# Side-chain chemistry at a minibinder interface with a DUF1617 family protein

A surface that mixes hydrophobic side chains with charged ones poses a problem of balance: a binder has to cover the nonpolar patches without leaving the polar groups between them buried and unpaired. The site considered here, on a DUF1617 family protein from Lactobacillaceae, spreads such a mixture over several helices and a loop. A 65-residue minibinder meets it mainly through its second and third helices.

Target sequence: MKFTLENQYLNGVVELMQRMPLAGYQSMARTRFIRVLKNPVQELADANKDLLNEFGQKDSDGEPVIEDGNYKLKPDKIQAYRDSYEKLMNESAEIDKGTYTRHKEDVQDILKHCDLKLSGNEATIYAALCDALDVNFDEKEGK

Starting binder sequence: MKSEAEKLLEEIKEVIKSGKEPEYELGNIVYKQMKKAKNEKDLEPAIRATELYFEYILKLLDKLN

Backbone model:
Amino acid sequence: MKFTLENQYLNGVVELMQRMPLAGYQSMARTRFIRVLKNPVQELADANKDLLNEFGQKDSDGEPVIEDGNYKLKPDKIQAYRDSYEKLMNESAEIDKGTYTRHKEDVQDILKHCDLKLSGNEATIYAALCDALDVNFDEKEGK
Amino acid sequence: MKSEAEKLLEEIKEVIKSGKEPEYELGNIVYKQMKKAKNEKDLEPAIRATELYFEYILKLLDKLN
């Protein structure tokens, strides 16, 4: 299964797909699809930690400064962190993982016949995933 | 008074501790808090919430393996 998806949508796609009320074969196809996202999510989490390590304060031992459970950014690097974070989230993950022959088609069918009522924010995640997987809702209308 | 980002952070901590699924879309709320934070006091808890949300999602993905 090969597709690209913007990093900002990765976690939301996991949550959306987990929420879907599916049974039998469709539930298996959804679960196997969610597993495809493990490495992209881990890579994004690691990249975010690298940003915090770059822009965060360090103690005398070189360890991150944490106050009340929160990372403390260097005061003169706050905007640089925000800019880097936004750039990271606008980058796309490239997913290329062997699963089974019809797996993309099965997930397309799940999305096409989704019965969930989605909030405006959830609808954005859904639309991004449909675009990434080339879901066709109408033969004459592309998205 | 707790900020919206601090309330979100506490909710994520409780979800991780209890193992219960949340009633709503956490990822979208975390993303919005990162975009809304205008000062250091709001940004720091939003960053922490973002990190804990990654931990939550990765734990969910590990259970599916």

All structures and binding effects described here are computed, and only experiments could confirm them. Each round makes one or more changes to the running best, initially the starting binder, and these carry forward only if predicted binding improves.

## Helix 3 and the residues around it

Round 1 combines R48K, E51V and F54I, and the variant is predicted to bind more weakly. Binder Lys48 gains a salt bridge to target Asp68, but Val51 gives up the glutamate's packing against target Leu52 and Tyr71. Where Phe54 covers target Asn11, Val41, Leu44 and Ala45, isoleucine reaches only Ala45. The lost packing probably outweighs the new polar contacts, although no single change can be blamed.

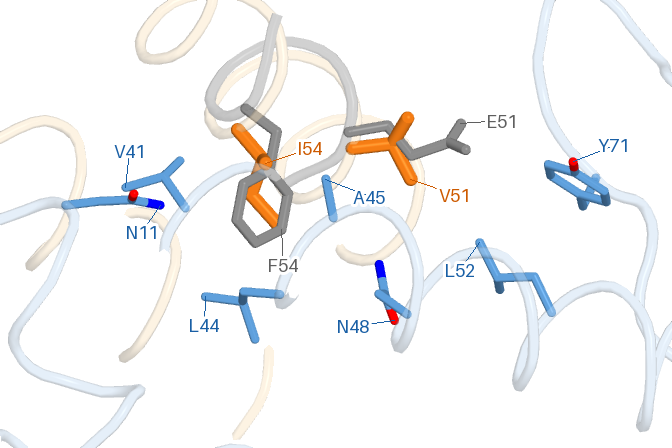
F54I and E51V near target Val41, Ala45, Leu52 and Tyr71, with old side chains in gray, new ones in orange and target residues in blue. These views use one predicted model apiece and draw its polar contacts as dashes; the description keeps to bonds found in a majority of the models.

In round 2, R48Q leaves predicted binding about the same. The arginine only grazes target Gly69 and Asn70, whereas glutamine rests against both and hydrogen-bonds to the Gly69 backbone. A bond to this loop may do little more than replace one to water.

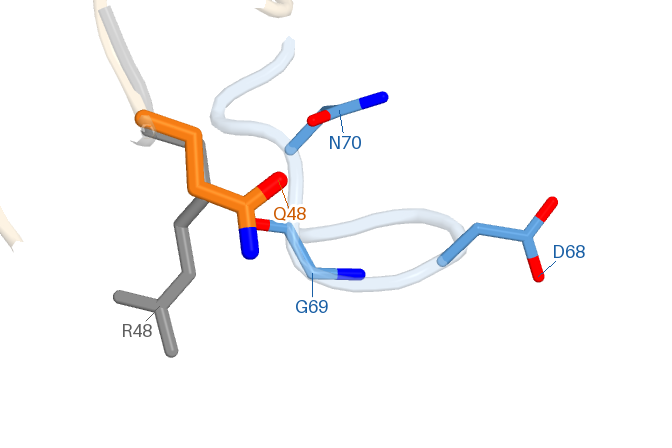
R48Q beside target Asp68, Gly69 and Asn70.

Y24L, Y31N and R48K, made together in round 3, are expected to make little difference. Binder positions 24 and 48 make at most glancing contact before or after. Asn31 loses the tyrosine's packing against target Gln8, and binder Lys32 loses its hydrogen bond to target Asn121, so these interactions appear dispensable here.

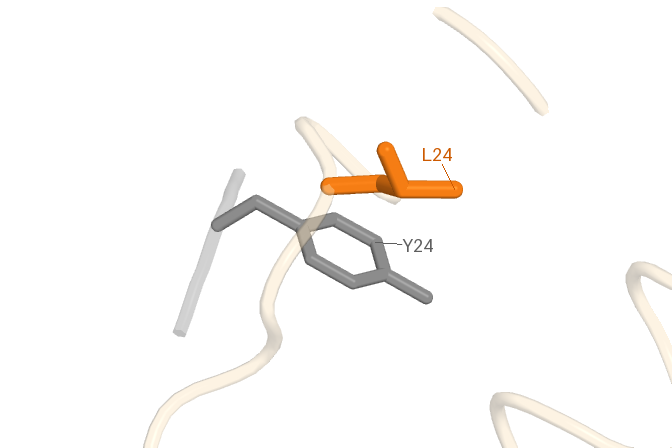
Y24L, with no target residue near enough to be drawn.

Round 4 makes E44D, with no appreciable effect on predicted binding. Aspartate keeps the salt bridge to target Lys72 but loses the glutamate's packing against that residue and Asn70, suggesting that the extra methylene contributes little.

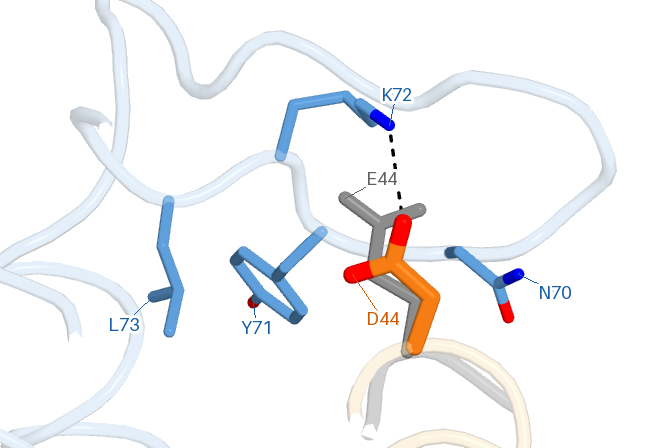
E44D beside the target loop from Asn70 to Leu73.

With K35R, E44V and I57W, the round 5 variant is predicted to bind far more weakly. It cannot be placed reliably on the target, so its contacts are unknown. In the running best, Ile57 fits against target Asn11, Val14 and Glu15, where tryptophan may be too bulky. Valine also cannot replace the salt bridge from binder Glu44 to target Lys72. Either could contribute, and K35R cannot be excluded.

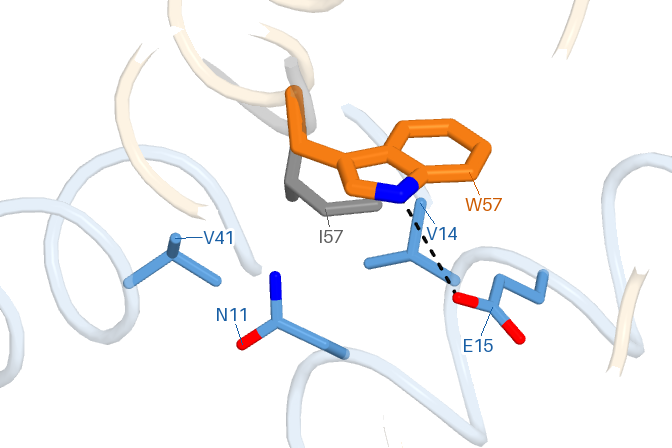
I57W among target Asn11, Val14, Glu15 and Val41.

## The entrance to helix 2

Round 6 pairs N28L with L60Q, and predicted binding holds level. Binder Leu28 trades the asparagine's hydrogen bond to target Asn121 for packing that extends to Thr124 and Ile125, while Gln60 largely loses the leucine's contact with target Gln18. The effects may be small, or they may cancel.

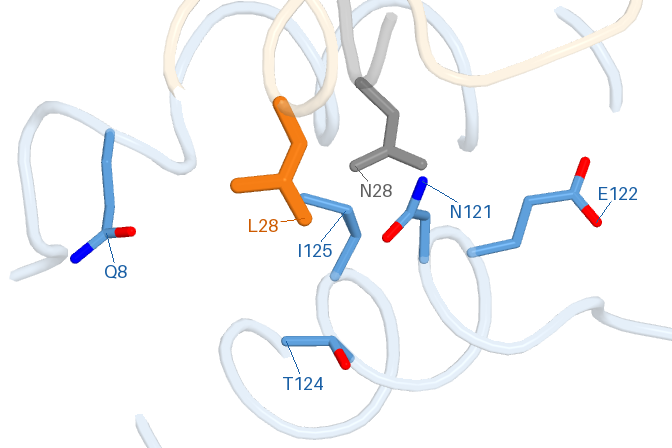
N28L near target Asn121, Thr124 and Ile125.

E25N and F54I, in round 7, are together expected to help. Binder Glu25 sits in a loop close to the like charges of target Glu15 and Glu122. Neutral asparagine lies against both and hydrogen-bonds to the backbone of target Gly12. On helix 3, Ile54 touches target Ala45 and Asn48, a smaller patch than the ring covers. Relief of repulsion is the likelier source of the gain, though neither change is tested alone. Both enter the running best.

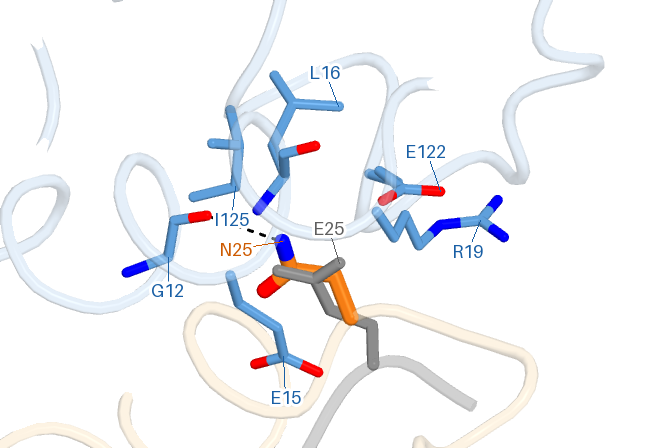
E25N among target Gly12, Glu15, Arg19 and Glu122.

## The packing faces of helices 2 and 3

Round 8 introduces L64I near the binder's C-terminus and is expected neither to help nor to hurt. Both isomers lie against target Ile34, and the hydrogen bond to target Arg35 comes from the binder's backbone and survives the swap.

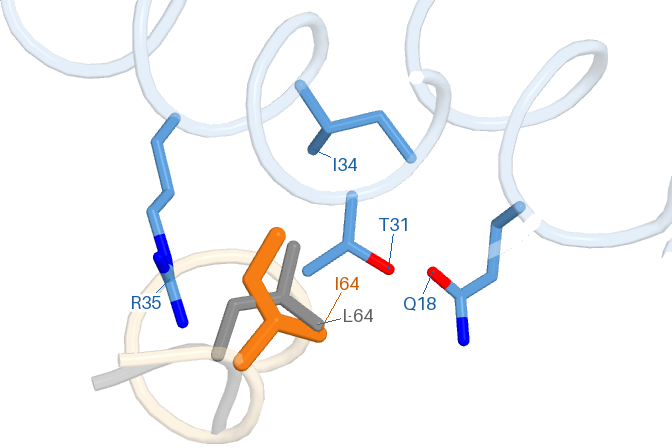
L64I beside target Thr31, Ile34 and Arg35.

After Y31F in round 9, predicted binding is essentially unchanged. The ring stays against target Gln8, Tyr85 and Met89, but the hydrogen bond to target Glu86 goes with the hydroxyl. That bond may be worth little, or a new one from binder Asn25 to target Glu122 may compensate.

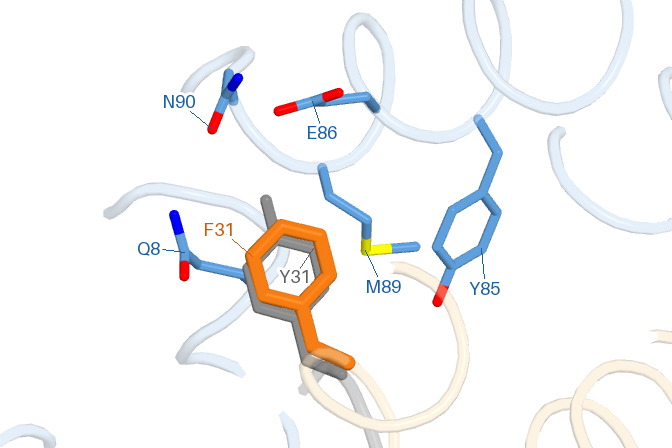
Y31F near target Gln8, Tyr85, Glu86 and Met89.

Round 10 makes L61I alone, and the variant is predicted to bind more tightly, becoming the running best. Either side chain contacts target Val14, Ile34, Lys38 and Val41, so the identity of the partners does not explain the gain. Branching nearer the backbone may fit this largely nonpolar patch better or shift the helix a little, since binder Leu60 now meets target Gln18.

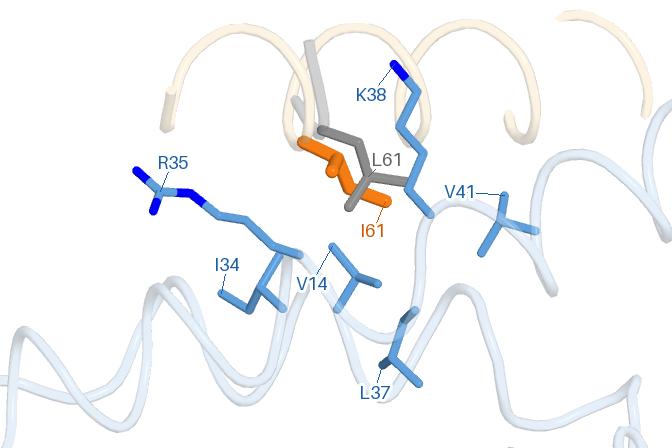
L61I among target Val14, Ile34, Lys38 and Val41.

In round 11, N28S and E51V produce no clear shift in predicted binding. Binder Ser28 stays against target Asn121 and touches Glu122 in place of Ile125. Val51 keeps the glutamate's packing against target Tyr71 without its hydrogen bond. This tolerance hints that E51V is not the main liability in round 1, although the backgrounds differ.

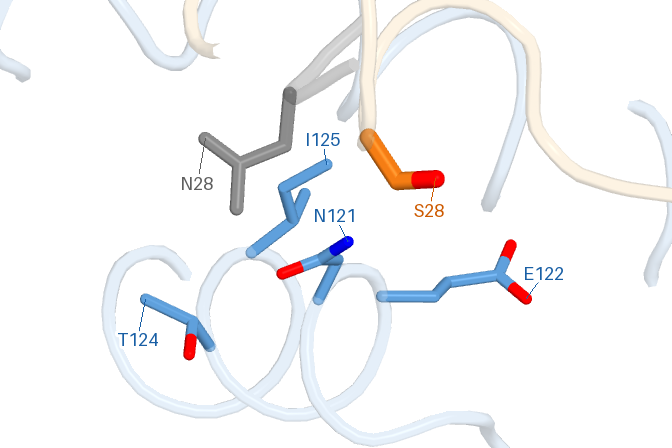
N28S beside target Asn121, Glu122 and Ile125.

## Around the loop between helices 2 and 3

L43F, the only change in round 12, is expected to hurt. Early in helix 3, binder Leu43 nestles against target Leu73, Tyr81 and Arg82. Phenylalanine keeps Arg82 but leaves the others for target Ile78, and binder Ile54 loses contact with target Asn48. The rigid ring seems unable to occupy the leucine's space, and added contacts from binder Arg48 and Glu51 do not make up for it.

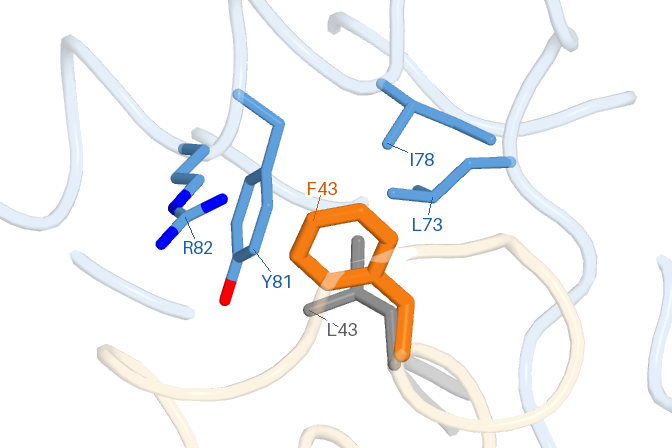
L43F among target Leu73, Ile78, Tyr81 and Arg82.

Round 13 joins N28I to A37W and gives a variant predicted to bind far more weakly. Binder Ile28 retains contact with target Asn121 but loses Ile125. In the loop, Trp37 keeps the backbone hydrogen bond to target Arg82 and adds packing against it and Tyr81. These contacts do not account for so large a loss. Because position 28 accepts leucine and serine in other rounds, suspicion falls on the bulky tryptophan, though a β-branched residue at 28 could also be responsible.

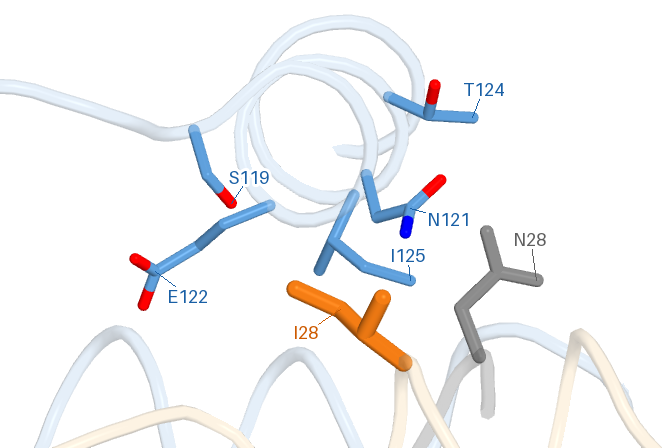
N28I near target Asn121, Glu122 and Ile125.

N39Y, in round 14, is predicted to be neutral. Neither asparagine nor tyrosine makes lasting contact with the target from this loop position, so the ring presumably has nothing to contribute.

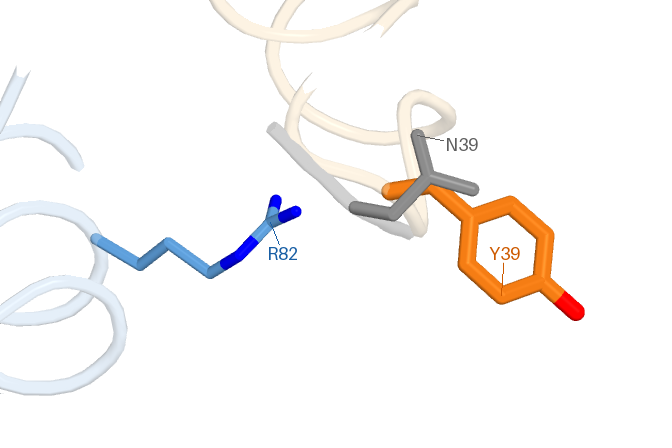
N39Y with target Arg82.

## The middle of helix 3 and the adjoining helix 2

Round 15 brings P45I, Y53L and I54F, which together are expected to help, and all are carried forward. The restored Phe54 adds target Asn11, Val41 and Leu44 to the isoleucine's contacts with Ala45 and Asn48. Binder Leu53 keeps only its packing against target Asn11, giving up the tyrosine's hydrogen bonds to Glu15 and to the backbone of Asn11 and Gly12. Position 45 merely brushes target Asn70 either way, but removing proline may steady the helix. The ring's wider coverage is a plausible cause, although the credit cannot be divided.

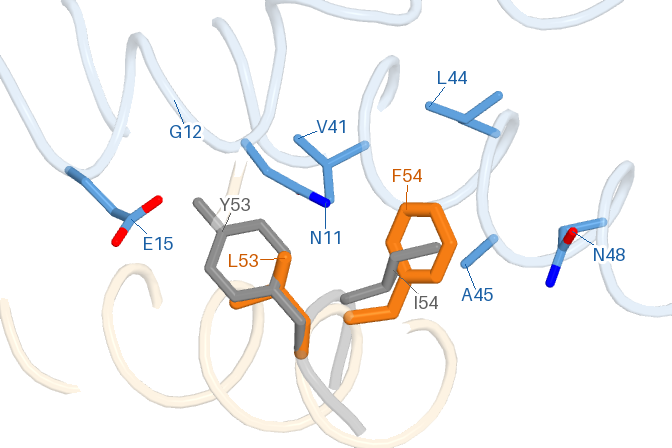
I54F and Y53L near target Asn11, Glu15, Val41, Leu44 and Ala45.

With I29S in round 16, the binder is predicted to bind more tightly, and the serine joins the running best. Ile29 presses against target Asn121, which serine scarcely reaches. Meanwhile binder Asn28 gains a hydrogen bond to the Asn121 backbone, and binder Leu26 and Lys35 settle against target Glu15 and Glu86, respectively. Removing bulk may let helix 2 seat more closely, even as helix 3 loses contacts with target Tyr71 and Leu73.

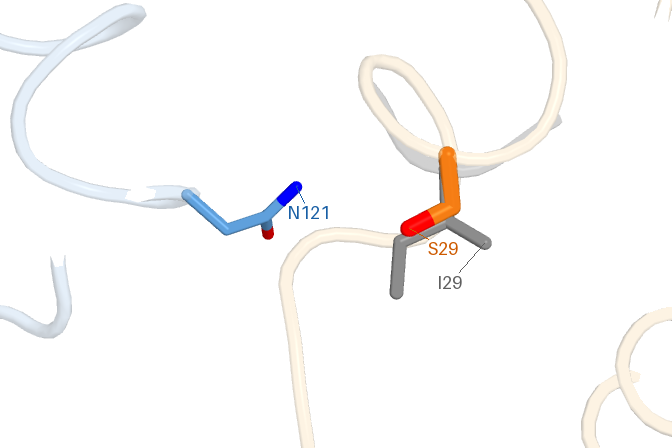
I29S beside target Asn121.

G27N and I61L, combined in round 17, are expected to hurt. Binder Asn27 keeps the glycine's backbone hydrogen bond to target Glu15, adds one to the Gln8 backbone and touches Asn11 and Gly12. Leu61 adds target Val41 to the isoleucine's partners, yet the packing recently gained by binder Leu26 and Lys35 disappears. Round 10 suggests that returning to leucine carries a cost, and a side chain at position 27 may also displace helix 2.

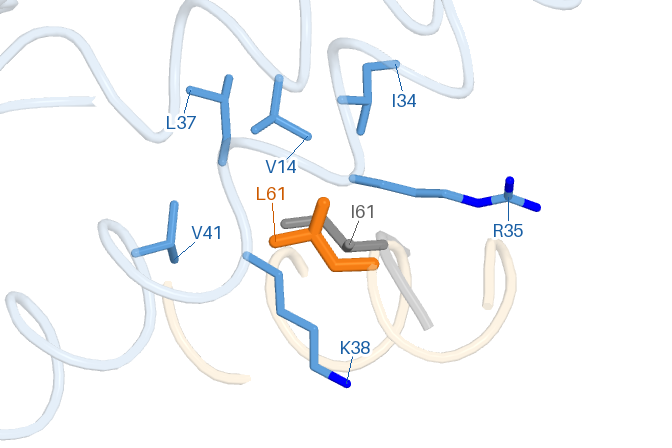
I61L among target Val14, Ile34, Lys38 and Val41.

Round 18 makes F54Y, and predicted binding stays much as it is. Tyrosine preserves the ring's contacts with target Asn11, Leu44, Ala45 and Asn48 but loses Val41. The site appears to accommodate a hydroxyl without rewarding it.

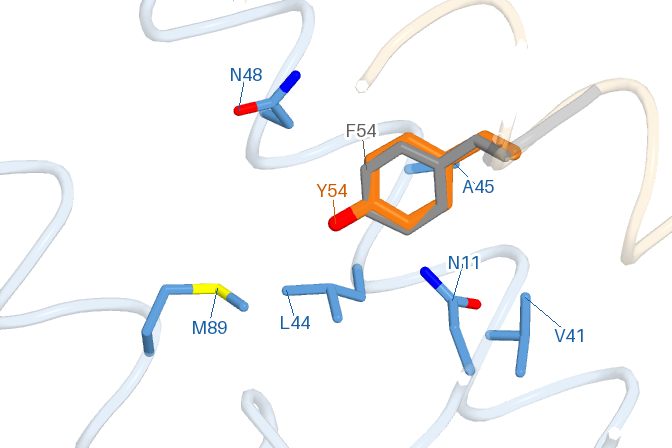
F54Y among target Asn11, Val41, Leu44, Ala45 and Asn48.

E51L, in round 19, is expected to have little net effect. Binder Glu51 forms a hydrogen bond with target Asn48 and a salt bridge with Lys49, and it lies against Leu52. Leucine forfeits the polar interactions while covering target Leu52 and Tyr71, apparently an even trade.

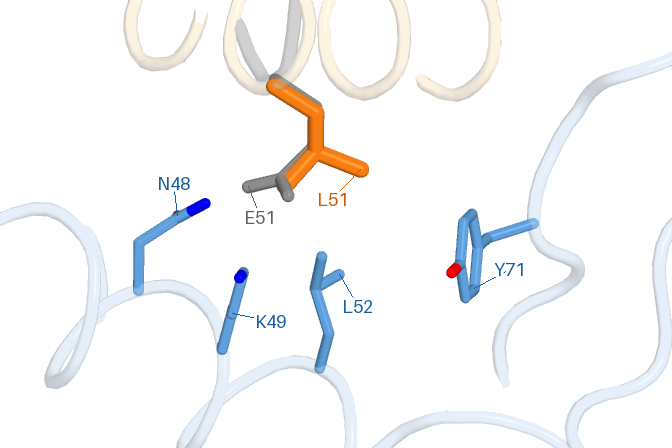
E51L near target Asn48, Lys49, Leu52 and Tyr71.

## The interface as a whole

The best design overall comes from round 16 and is predicted to bind far more tightly than the start, with a confidently modelled interface. It carries E25N, I29S, P45I, Y53L and L61I, with position 54 back at phenylalanine.

Final binder sequence: MKSEAEKLLEEIKEVIKSGKEPEYNLGNSVYKQMKKAKNEKDLEIAIRATELLFEYILKLIDKLN

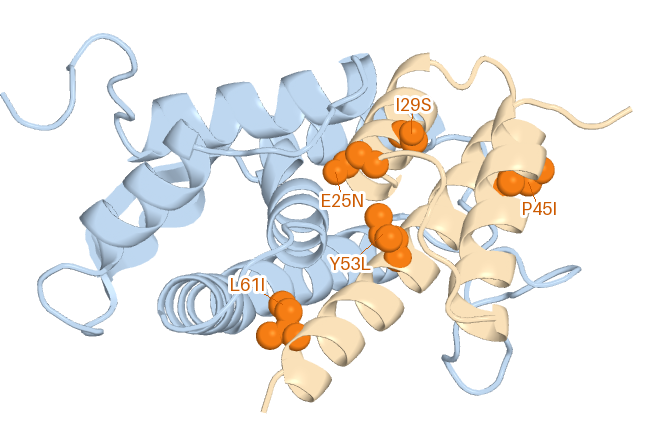
The whole final complex, with the target in pale blue, the binder in pale orange and side chains that differ from the start as orange spheres.

The predictions favor a hydrophobic stripe along binder helix 3. Leu43 and Ile47 face the region around target Tyr81 and Arg82, and an aromatic ring at 54 spans target Asn11, Leu44 and Ala45. Binder Ile57, Leu58, Ile61 and Leu64 then cover target Val14, Ile34 and Val41. Isoleucine is preferred to leucine at 61, whereas either serves at 64.

Around helix 2, the predictions favor compact, uncharged residues: asparagine at 25 beside the target's acidic Glu15 and Glu122, glycine at 27 and serine at 29. Binder positions 31, 39, 48 and 51 appear more permissive, and either acid at 44 pairs with target Lys72.

The clearest change to avoid is phenylalanine at 43. On the less direct evidence of combined changes, the predictions also caution against a negative charge at 25 and tryptophan at 37 or 57. At this site, modelled binding seems to depend more on a close fit than on added bulk.